Designing a minibinder against a spore coat protein U/FanG domain

The starting design is a 71-residue minibinder that lays a single strand between two strands of its target, with two helices resting alongside. The target is a spore coat protein U/FanG domain-containing protein from Betaproteobacteria, possibly just one domain of it.

Target sequence: MKKMILATLFASATFPAIAANVNVHVLGKVLPVCTFVSPSDVTMTIPDMTPGIVENKQTTADISFWCSKGTSYTVSMNDGLNGADGKKNIKLASGDVGDLIEYDLTVDKTSGVGEGGLKENKVMLTATVAGDAYQNAKAGDYADTVVLTVAP

Starting binder: NEEEEEEEEEGKQFMIVEITGSLSAKILRFLIELLRQQLEKTKSKKLKRLIRKTIRKTERKLKEQERKEQQ

The two are predicted to dock like this:
């Protein structure tokens, strides 16, 4: 009796590895913004005004802010609470409607370009009362409130 | 709508500038009155928040100044 030897062939199937690639897009935006470095309120105190002394009274304040790098910005202000015909006035505390002293509030720059969050821009405010503006003013304490805007 | 208004204002920054003579309790009360008038006229929510913050700050200064003037 011939014994048959059964040979079993195992075929190793190798499959080619196919790598699939996809493009992943990472998108972002840096917004054009401005931010004050100092407090968002400032008090500018006019030196005492003495009728009979015709002398301009002036005070200044520095305002520090930054805007996003390369962002054009503007600096603007309203007419204050006692404004008329494009002029600003300080008003007598507890005074009548006409108890006003005219003043100017100016800024040394009305526009510029932001230099980023590590490099401040400065503008200087100057409040001025002309010497002839207070010669007939009632004695007392005067004030005004102005809103200043830095816009990108 | 409020979300569109907030987006339009997102880049803007406001500052309250007070122009005054010497500081006294009387003038600090007047500054608070002026700030309340500005608050009533203001539509911007961001500016309203700043004005309210400024009022609170000025009220603290007023209490301190009233204490000094009573001495």
């Amino acid at each position: 009796m011939k014994k048959m030897i059964l040979a079993t062939l195992f075929a190793s199937a190798t499959f080619p590895a196919i790598a699939a690639n996809v493009n992943v897009h990472v998108l972002g935006k840096v917004l054009p913004v401005c931010t004050f470095v100092s407090p968002s309120d400032v008090t500018m105190t006019i030196p005492d005004m003495t009728p009979g002394i015709v002398e301009n009274k002036q005070t200044t304040a520095d305002i520090s802010f930054w805007c996003s790098k390369g962002t054009s910005y503007t600096v603007s202000m309203n007419d204050g609470l006692n404004g008329a015909d494009g002029k600003k006035n300080i008003k007598l505390a507890s005074g009548d409607v006409g108890d006003l002293i005219e003043y100017d509030l100016t800024v040394d720059k009305t526009s510029g370009v932001g230099e980023g969050g590590l490099k401040e821009n400065k503008v200087m405010l100057t409040a001025t009362v002309a010497g002839d503006a207070y010669q007939n003013a009632k004695a007392g304490d005067y004030a005004d409130t102005v809103v200043l805007t830095v816009a990108p | 709508n409020e979300e569109e208004e907030e987006e339009e204002e997102e880049g803007k920054q406001f500052m309250i500038v007070e122009i005054t003579g010497s500081l006294s309790a009387k003038i600090l009360r007047f500054l608070i009155e002026l700030l309340r008038q500005q608050l009533e006229k203001t539509k911007s929510k961001k500016l309203k928040r700043l004005i309210r913050k400024t009022i609170r700050k000025t009220e603290r200064k007023l209490k301190e100044q009233e204490r000094k003037e009573q001495q």

The binder's strand, Gln13 to Thr20, makes backbone hydrogen bonds with the target's Ser40–Ile46 stretch on one side and its Asp144–Val150 stretch on the other. Binder Met15, Val17 and Ile19 point into the hydrophobic groove between them. All structures and binding outcomes here are computational estimates, and none has been measured. Each round mutates the incumbent, the best binder so far.

1. What happens with Ile16Phe and Glu18Tyr, where the isoleucine touches target Asp41 and the glutamate touches target Thr43 and hydrogen-bonds to Thr145? Computed binding goes down sharply. Phe16 turns toward target Val147 and Tyr18 bonds to Asp41, while binder Met15 and Val17 lose some groove contacts. Two added rings may disturb the strand's seating.

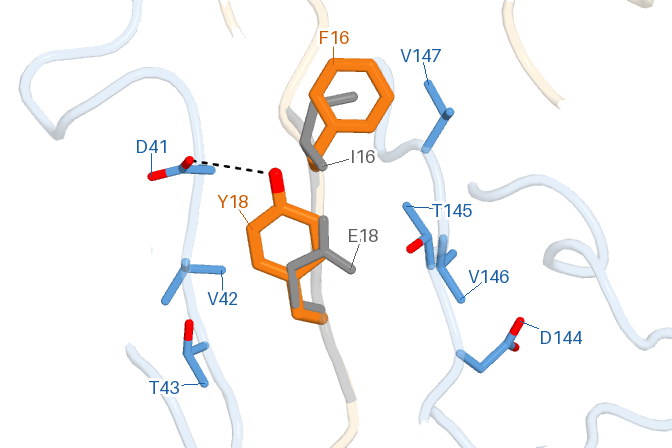
Glu18Tyr and Ile16Phe near target Asp41, Thr145 and Val147, with old side chains gray, new ones orange and target residues blue. The close-ups each come from a single predicted structure, whose polar contacts are dashed; a bond that most other predictions lack is treated as absent in the text.

2. How do Phe14Val, Leu35Phe, Lys41Asp and Lys57Ser fare together? Originally, Phe14 lies against target Thr149, Leu35 and Lys41 graze target Thr145 and Leu81, and Lys57 forms a salt bridge with target Asp41. Predicted affinity is far lower, and no reliable binding mode emerges. Losing the ring or the bridge could matter, but four simultaneous changes obscure the cause.

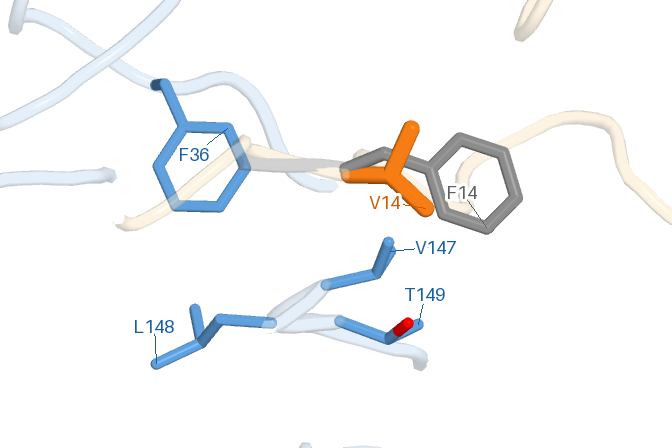
Phe14Val beside target Val147 and Thr149.

3. Glu10 has no lasting contact, while Leu34 rests on target Leu81, Ala143 and Asp144, so what follows from Glu10His and Leu34Ile? The modelled interaction gets weaker. His10 stays free, Ile34 loses Asp144, and binder Glu18 lets go of target Thr145. Isoleucine's early branch may suit this helix less well, though its effect is not isolated.

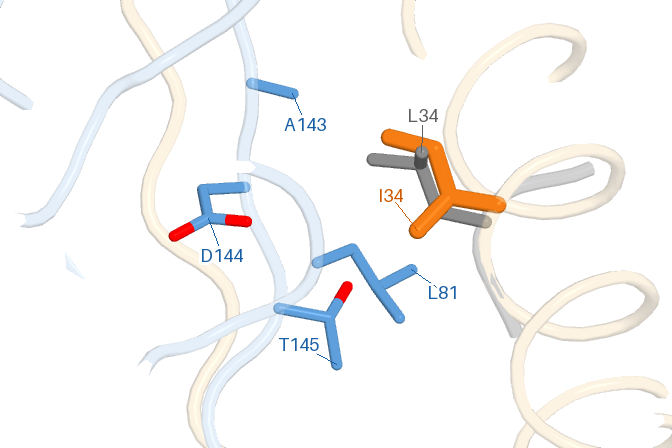
Leu34Ile facing target Leu81, Ala143 and Asp144.

4. What about Ile16Lys and Ile27Val, at residues touching target Asp41 and target Asp141–Ala143 respectively? The design is far inferior by the score, with no trustworthy placement on the target. Lysine near an aspartate sounds attractive, but Ile16 may also support the binder's own hydrophobic packing.

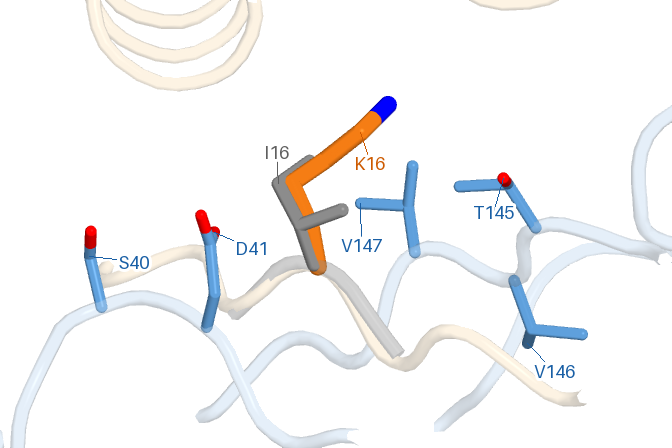
Ile16Lys near target Ser40, Asp41 and Val147.

5. Now take Glu8Lys, clear of the interface, and Glu18Ile, at the glutamate between target Thr43 and Thr145: which way does the prediction move? The design is predicted to bind more tightly and becomes the incumbent. Lys8 makes no steady contact. Ile18 keeps the backbone bonds and Thr43, and binder Leu31 and Leu35 settle onto target Ala143 and Thr145. Replacing a negative charge near target Asp41 with a strand-favoring residue plausibly helps, although Lys8 may contribute.

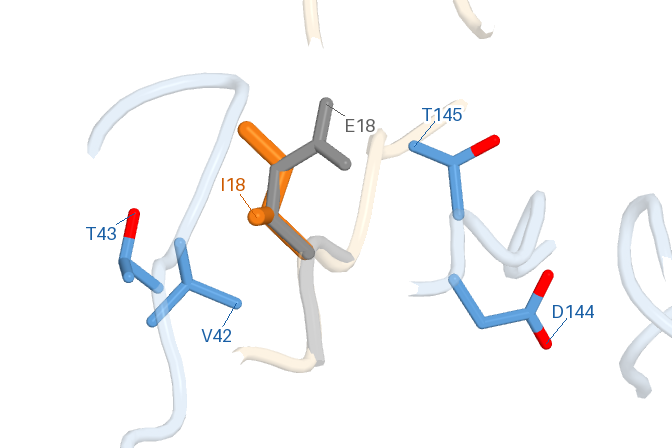
Glu18Ile between target Thr43 and Thr145.

6. With Ile18 against target Thr43 and Ser22 hydrogen-bonded to target Asp141, what do Ile18Arg and Ser22His do? Computed binding barely moves, so the incumbent stays. Arg18 gains a salt bridge to Asp41 and a hydrogen bond to Thr43, but His22 gives up Asp141 and binder Gly21 loses its backbone bond to target Tyr142. Gains and losses may cancel.

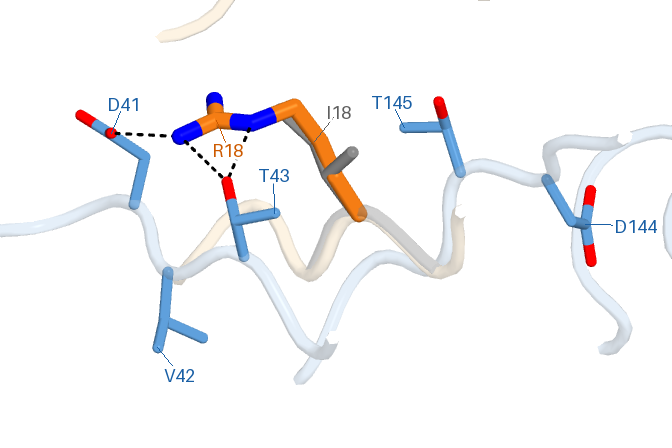
Ile18Arg near target Asp41 and Thr43.

7. What comes of Gln13Asn, Met15Phe, Ile19Leu and Ser22Thr? The old residues meet, in order, target Cys34 and Phe36; the pocket of Phe36, Val42, Ile63 and Leu148; Ile46, Ile90 and Tyr103; and Asp141. Predicted affinity is lower. Asn13 no longer reaches Cys34 or Phe36, Phe15 loses packing with Leu148, Leu19 trades Ile46 and Ile90 for Met44, and Thr22 drops its hydrogen bond. The groove may be sensitive to shape as well as hydrophobicity.

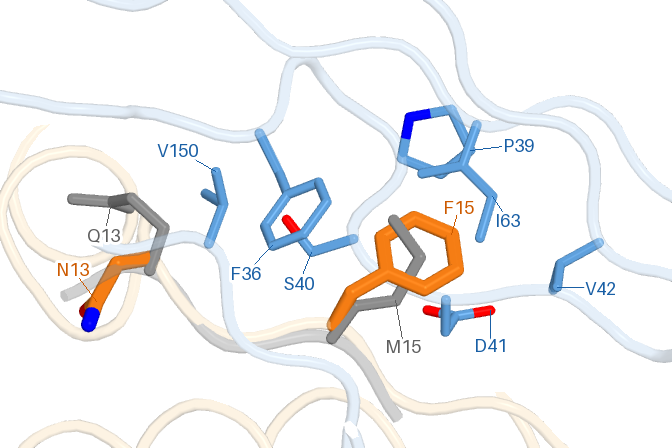
Met15Phe and Gln13Asn near target Phe36, Val42, Ile63 and Val150.

8. Lys12 leans on target Thr149 and Lys57 pairs with target Asp41, so how does the binder respond to Lys12Ser and Lys57Gln? It is predicted to bind more weakly. Both replacements only brush the target. The missing salt bridge is a reasonable suspect, as is the shorter reach at position 12.

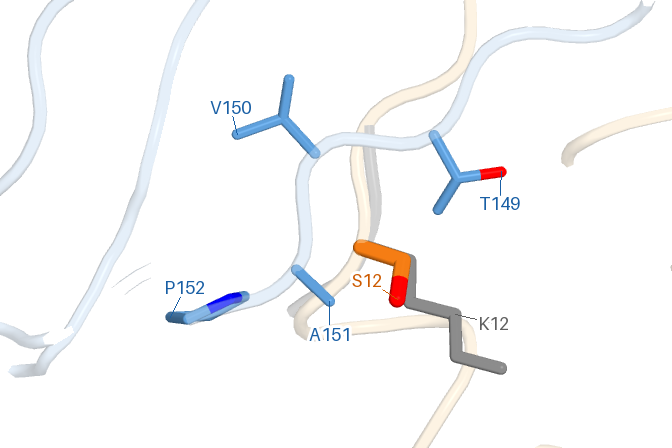
Lys12Ser beside target Thr149, Ala151 and Pro152.

9. Suppose Met15Thr alters the residue in the target's Phe36 pocket while Lys57Tyr alters the partner of target Asp41: what then? The modelled interaction gets much weaker. The binder shifts, and Thr15 makes the backbone bonds to target Ser40 and Val42 that position 16 made before. Tyr57 hydrogen-bonds to Asp41 without a charge pair. Threonine is probably too small to anchor the strand in register.

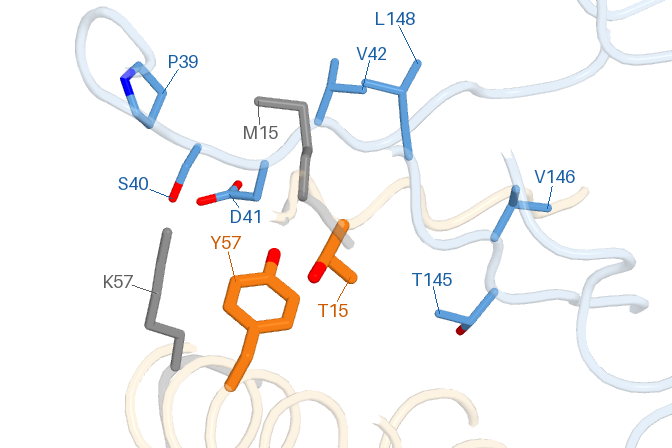
Met15Thr and Lys57Tyr near target Ser40, Asp41, Val42 and Leu148.

10. Where do Gln13Arg, Gly21Ala, Leu34Arg and Leu35Val lead? Beforehand, these positions meet target Cys34 and Phe36, the Tyr142 backbone, Leu81 and Ala143, and Thr145, respectively. The score is essentially level, and none is kept. Arg13 and Ala21 preserve the old contacts, Arg34 hydrogen-bonds to target Leu81 and Asn82, and Val35 loosens from Thr145. Positions 13 and 34 seem exposed enough to accept a long polar side chain.

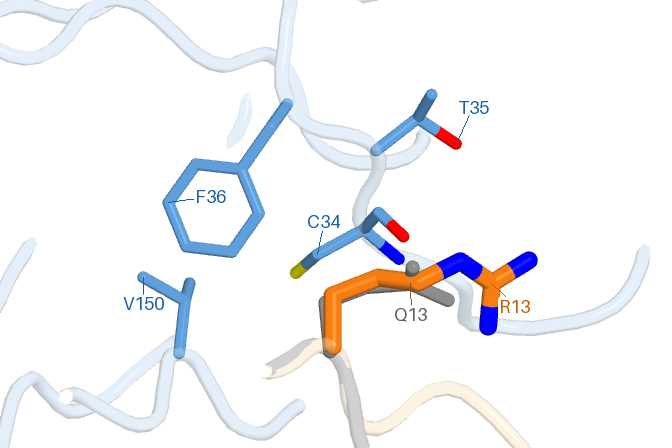
Gln13Arg beside target Cys34, Thr35 and Phe36.

11. What is the effect of Phe14Tyr, at the ring lying on target Val147 and Thr149, with Leu50Val, at the leucine on target Ser40? Computed binding goes up, and both mutations pass into a new incumbent. Tyr14 keeps only Thr149, Val50 hardly reaches Ser40, and binder Met15 adds a contact with target Asp41. These contacts do not explain the gain.

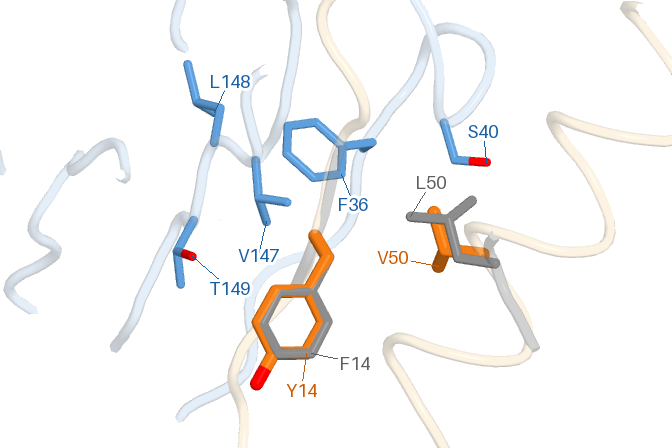
Phe14Tyr and Leu50Val near target Ser40, Val147 and Thr149.

12. Gln13 lies along target Cys34–Phe36 and bonds to the Cys34 backbone, while Lys45 is free, so what do Gln13Glu and Lys45Arg bring? Predicted affinity is about the same, and the incumbent stands. Glu13 loses that hydrogen bond but keeps its packing, and Arg45 remains free. The bond appears dispensable.

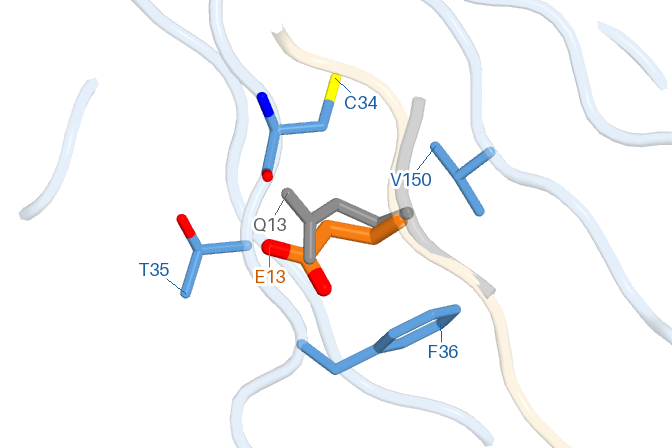
Gln13Glu against target Cys34, Thr35 and Phe36.

13. And if Gln13Glu comes with Leu34Gln, at the leucine on target Leu81, Ala143 and Asp144? Computed binding holds steady, and neither is adopted. Glu13 behaves as before, while Gln34 keeps Leu81 and hydrogen-bonds to the Ala143 backbone, perhaps compensating for lost packing.

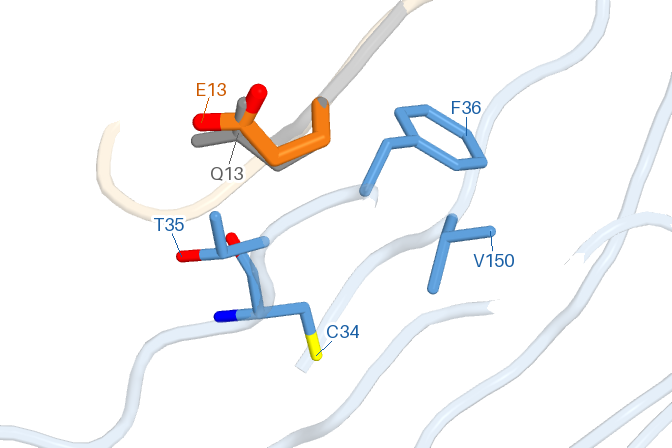
Gln13Glu near target Cys34, Phe36 and Val150.

14. How does Gln13Glu do alongside Ile27Ala, Leu31Ile and Thr58Phe? In the incumbent, Ile27 covers target Asp141–Ala143, Leu31 touches target Ala143, and Thr58 has no steady partner. This design is superior by the score, and all four carry forward. Ala27 retains only Asp141, Ile31 grazes Ala143, Phe58 skims target Asp41 and Thr43, and binder Leu34 gains target Thr145. Since Glu13 accompanied no gain in two earlier rounds, the helix mutations may be responsible, perhaps through repacking.

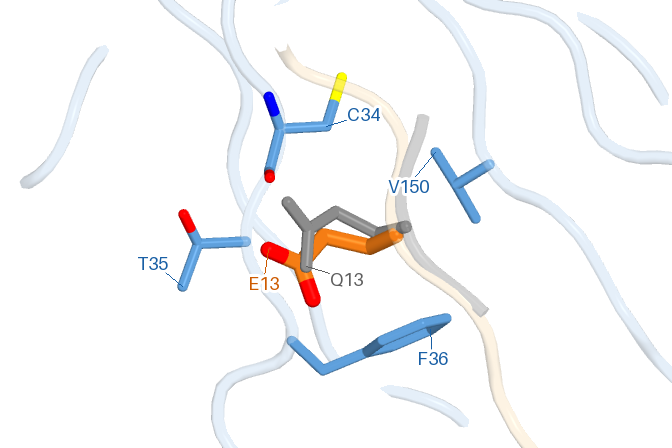
Gln13Glu alongside target Cys34, Thr35 and Phe36.

15. What of Gly11Ser, where the backbone bonds to target Cys34, and Phe58Met, where the ring skims target Asp41 and Thr43? The modelled interaction is practically unchanged, leaving the incumbent in place. Ser11 exchanges the backbone bond for contact with target Pro152, and Met58 skims the same pair. Both sites look peripheral.

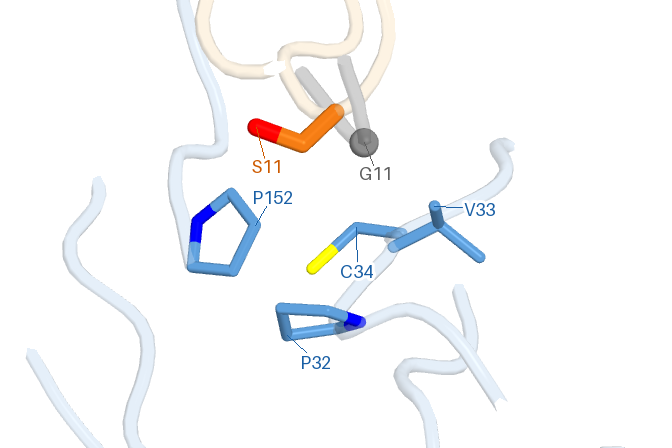
Gly11Ser near target Cys34 and Pro152.

16. With Glu13 along target Cys34–Phe36 and Ile18 on target Thr43, what do Glu13Gln and Ile18Gln change? Predicted affinity stays level, so neither is retained. Gln13 regains its Cys34 bond and Gln18 bonds to target Thr145, displacing binder Leu34 and Leu35 from it. Polar contacts apparently substitute for packing here without improving on it.

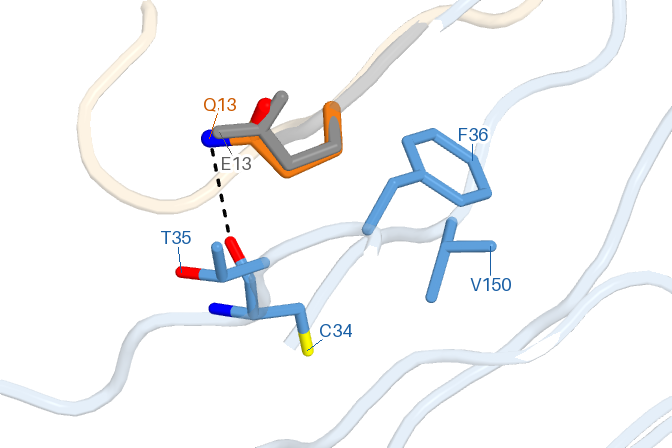
Glu13Gln beside target Cys34, Thr35 and Phe36.

17. What results from Ile18Arg, at the Thr43 contact, plus Leu34Trp, at the leucine on target Leu81 and Ala143–Thr145? Computed binding goes down steeply, and the model finds no dependable pose. Arg18 was tolerated in round 6, so suspicion falls on tryptophan's bulk, or on the two large residues crowding each other.

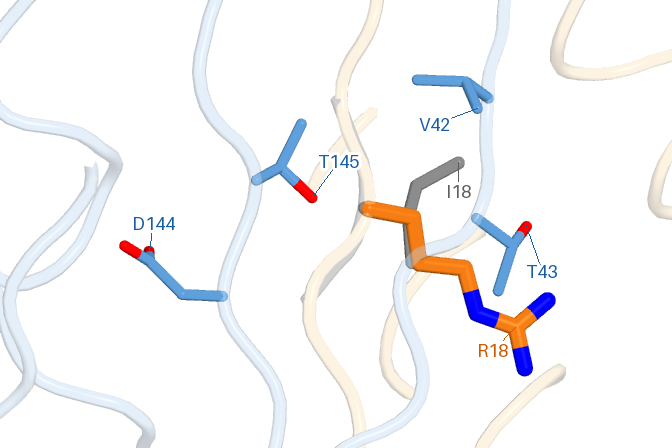
Ile18Arg near target Thr43 and Thr145.

18. Glu10 grazes target Leu31 and Pro152, and Ile18 sits on target Thr43, so how do Glu10Ala and Ile18Asp turn out? The design is predicted to bind more weakly. Ala10 brushes only Pro152. Asp18 swaps Thr43 for a hydrogen bond to target Thr145, which binder Leu34 and Leu35 lose. Aspartate favors strands poorly and returns negative charge near target Asp41, a likely cost consistent with round 5.

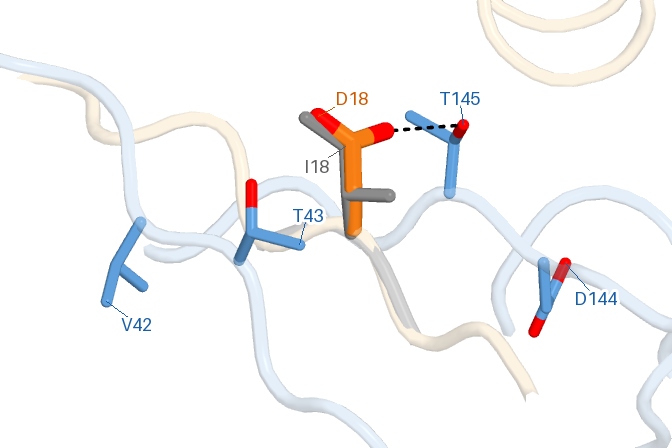
Ile18Asp between target Thr43 and Thr145.

The best design comes from round 14 and is far superior to the start by the score, with a confidently modelled interface. It carries Glu8Lys, Gln13Glu, Phe14Tyr, Glu18Ile, Ile27Ala, Leu31Ile, Leu50Val and Thr58Phe.

Final binder: NEEEEEEKEEGKEYMIVIITGSLSAKALRFIIELLRQQLEKTKSKKLKRVIRKTIRKFERKLKEQERKEQQ

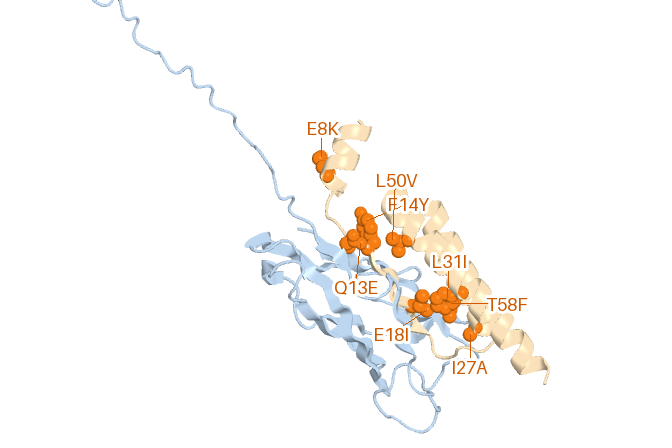
The final complex, with the target pale blue, the binder pale orange and side chains that differ from the start as orange spheres.

What does this target want? The predictions favor a strand hydrogen-bonded along both edges, with binder Met15, Val17 and Ile19 filling the groove, although Val17 is never varied. They favor an aromatic ring at 14, isoleucine at 16, a non-acidic residue such as isoleucine at 18, and Lys57 opposite target Asp41. On the helix, Phe30 and Leu34 cover the target's Leu81, Leu92 and Ala143, with glutamine or arginine also tolerated at 34. Position 13 accepts long side chains of either charge or none.

Because mutations always come in groups, the warnings are inferences. The predictions disfavor reshaping the groove anchors, putting lysine or a ring at 16, placing an acid at 18 or tryptophan at 34, and giving up the salt bridge at 57.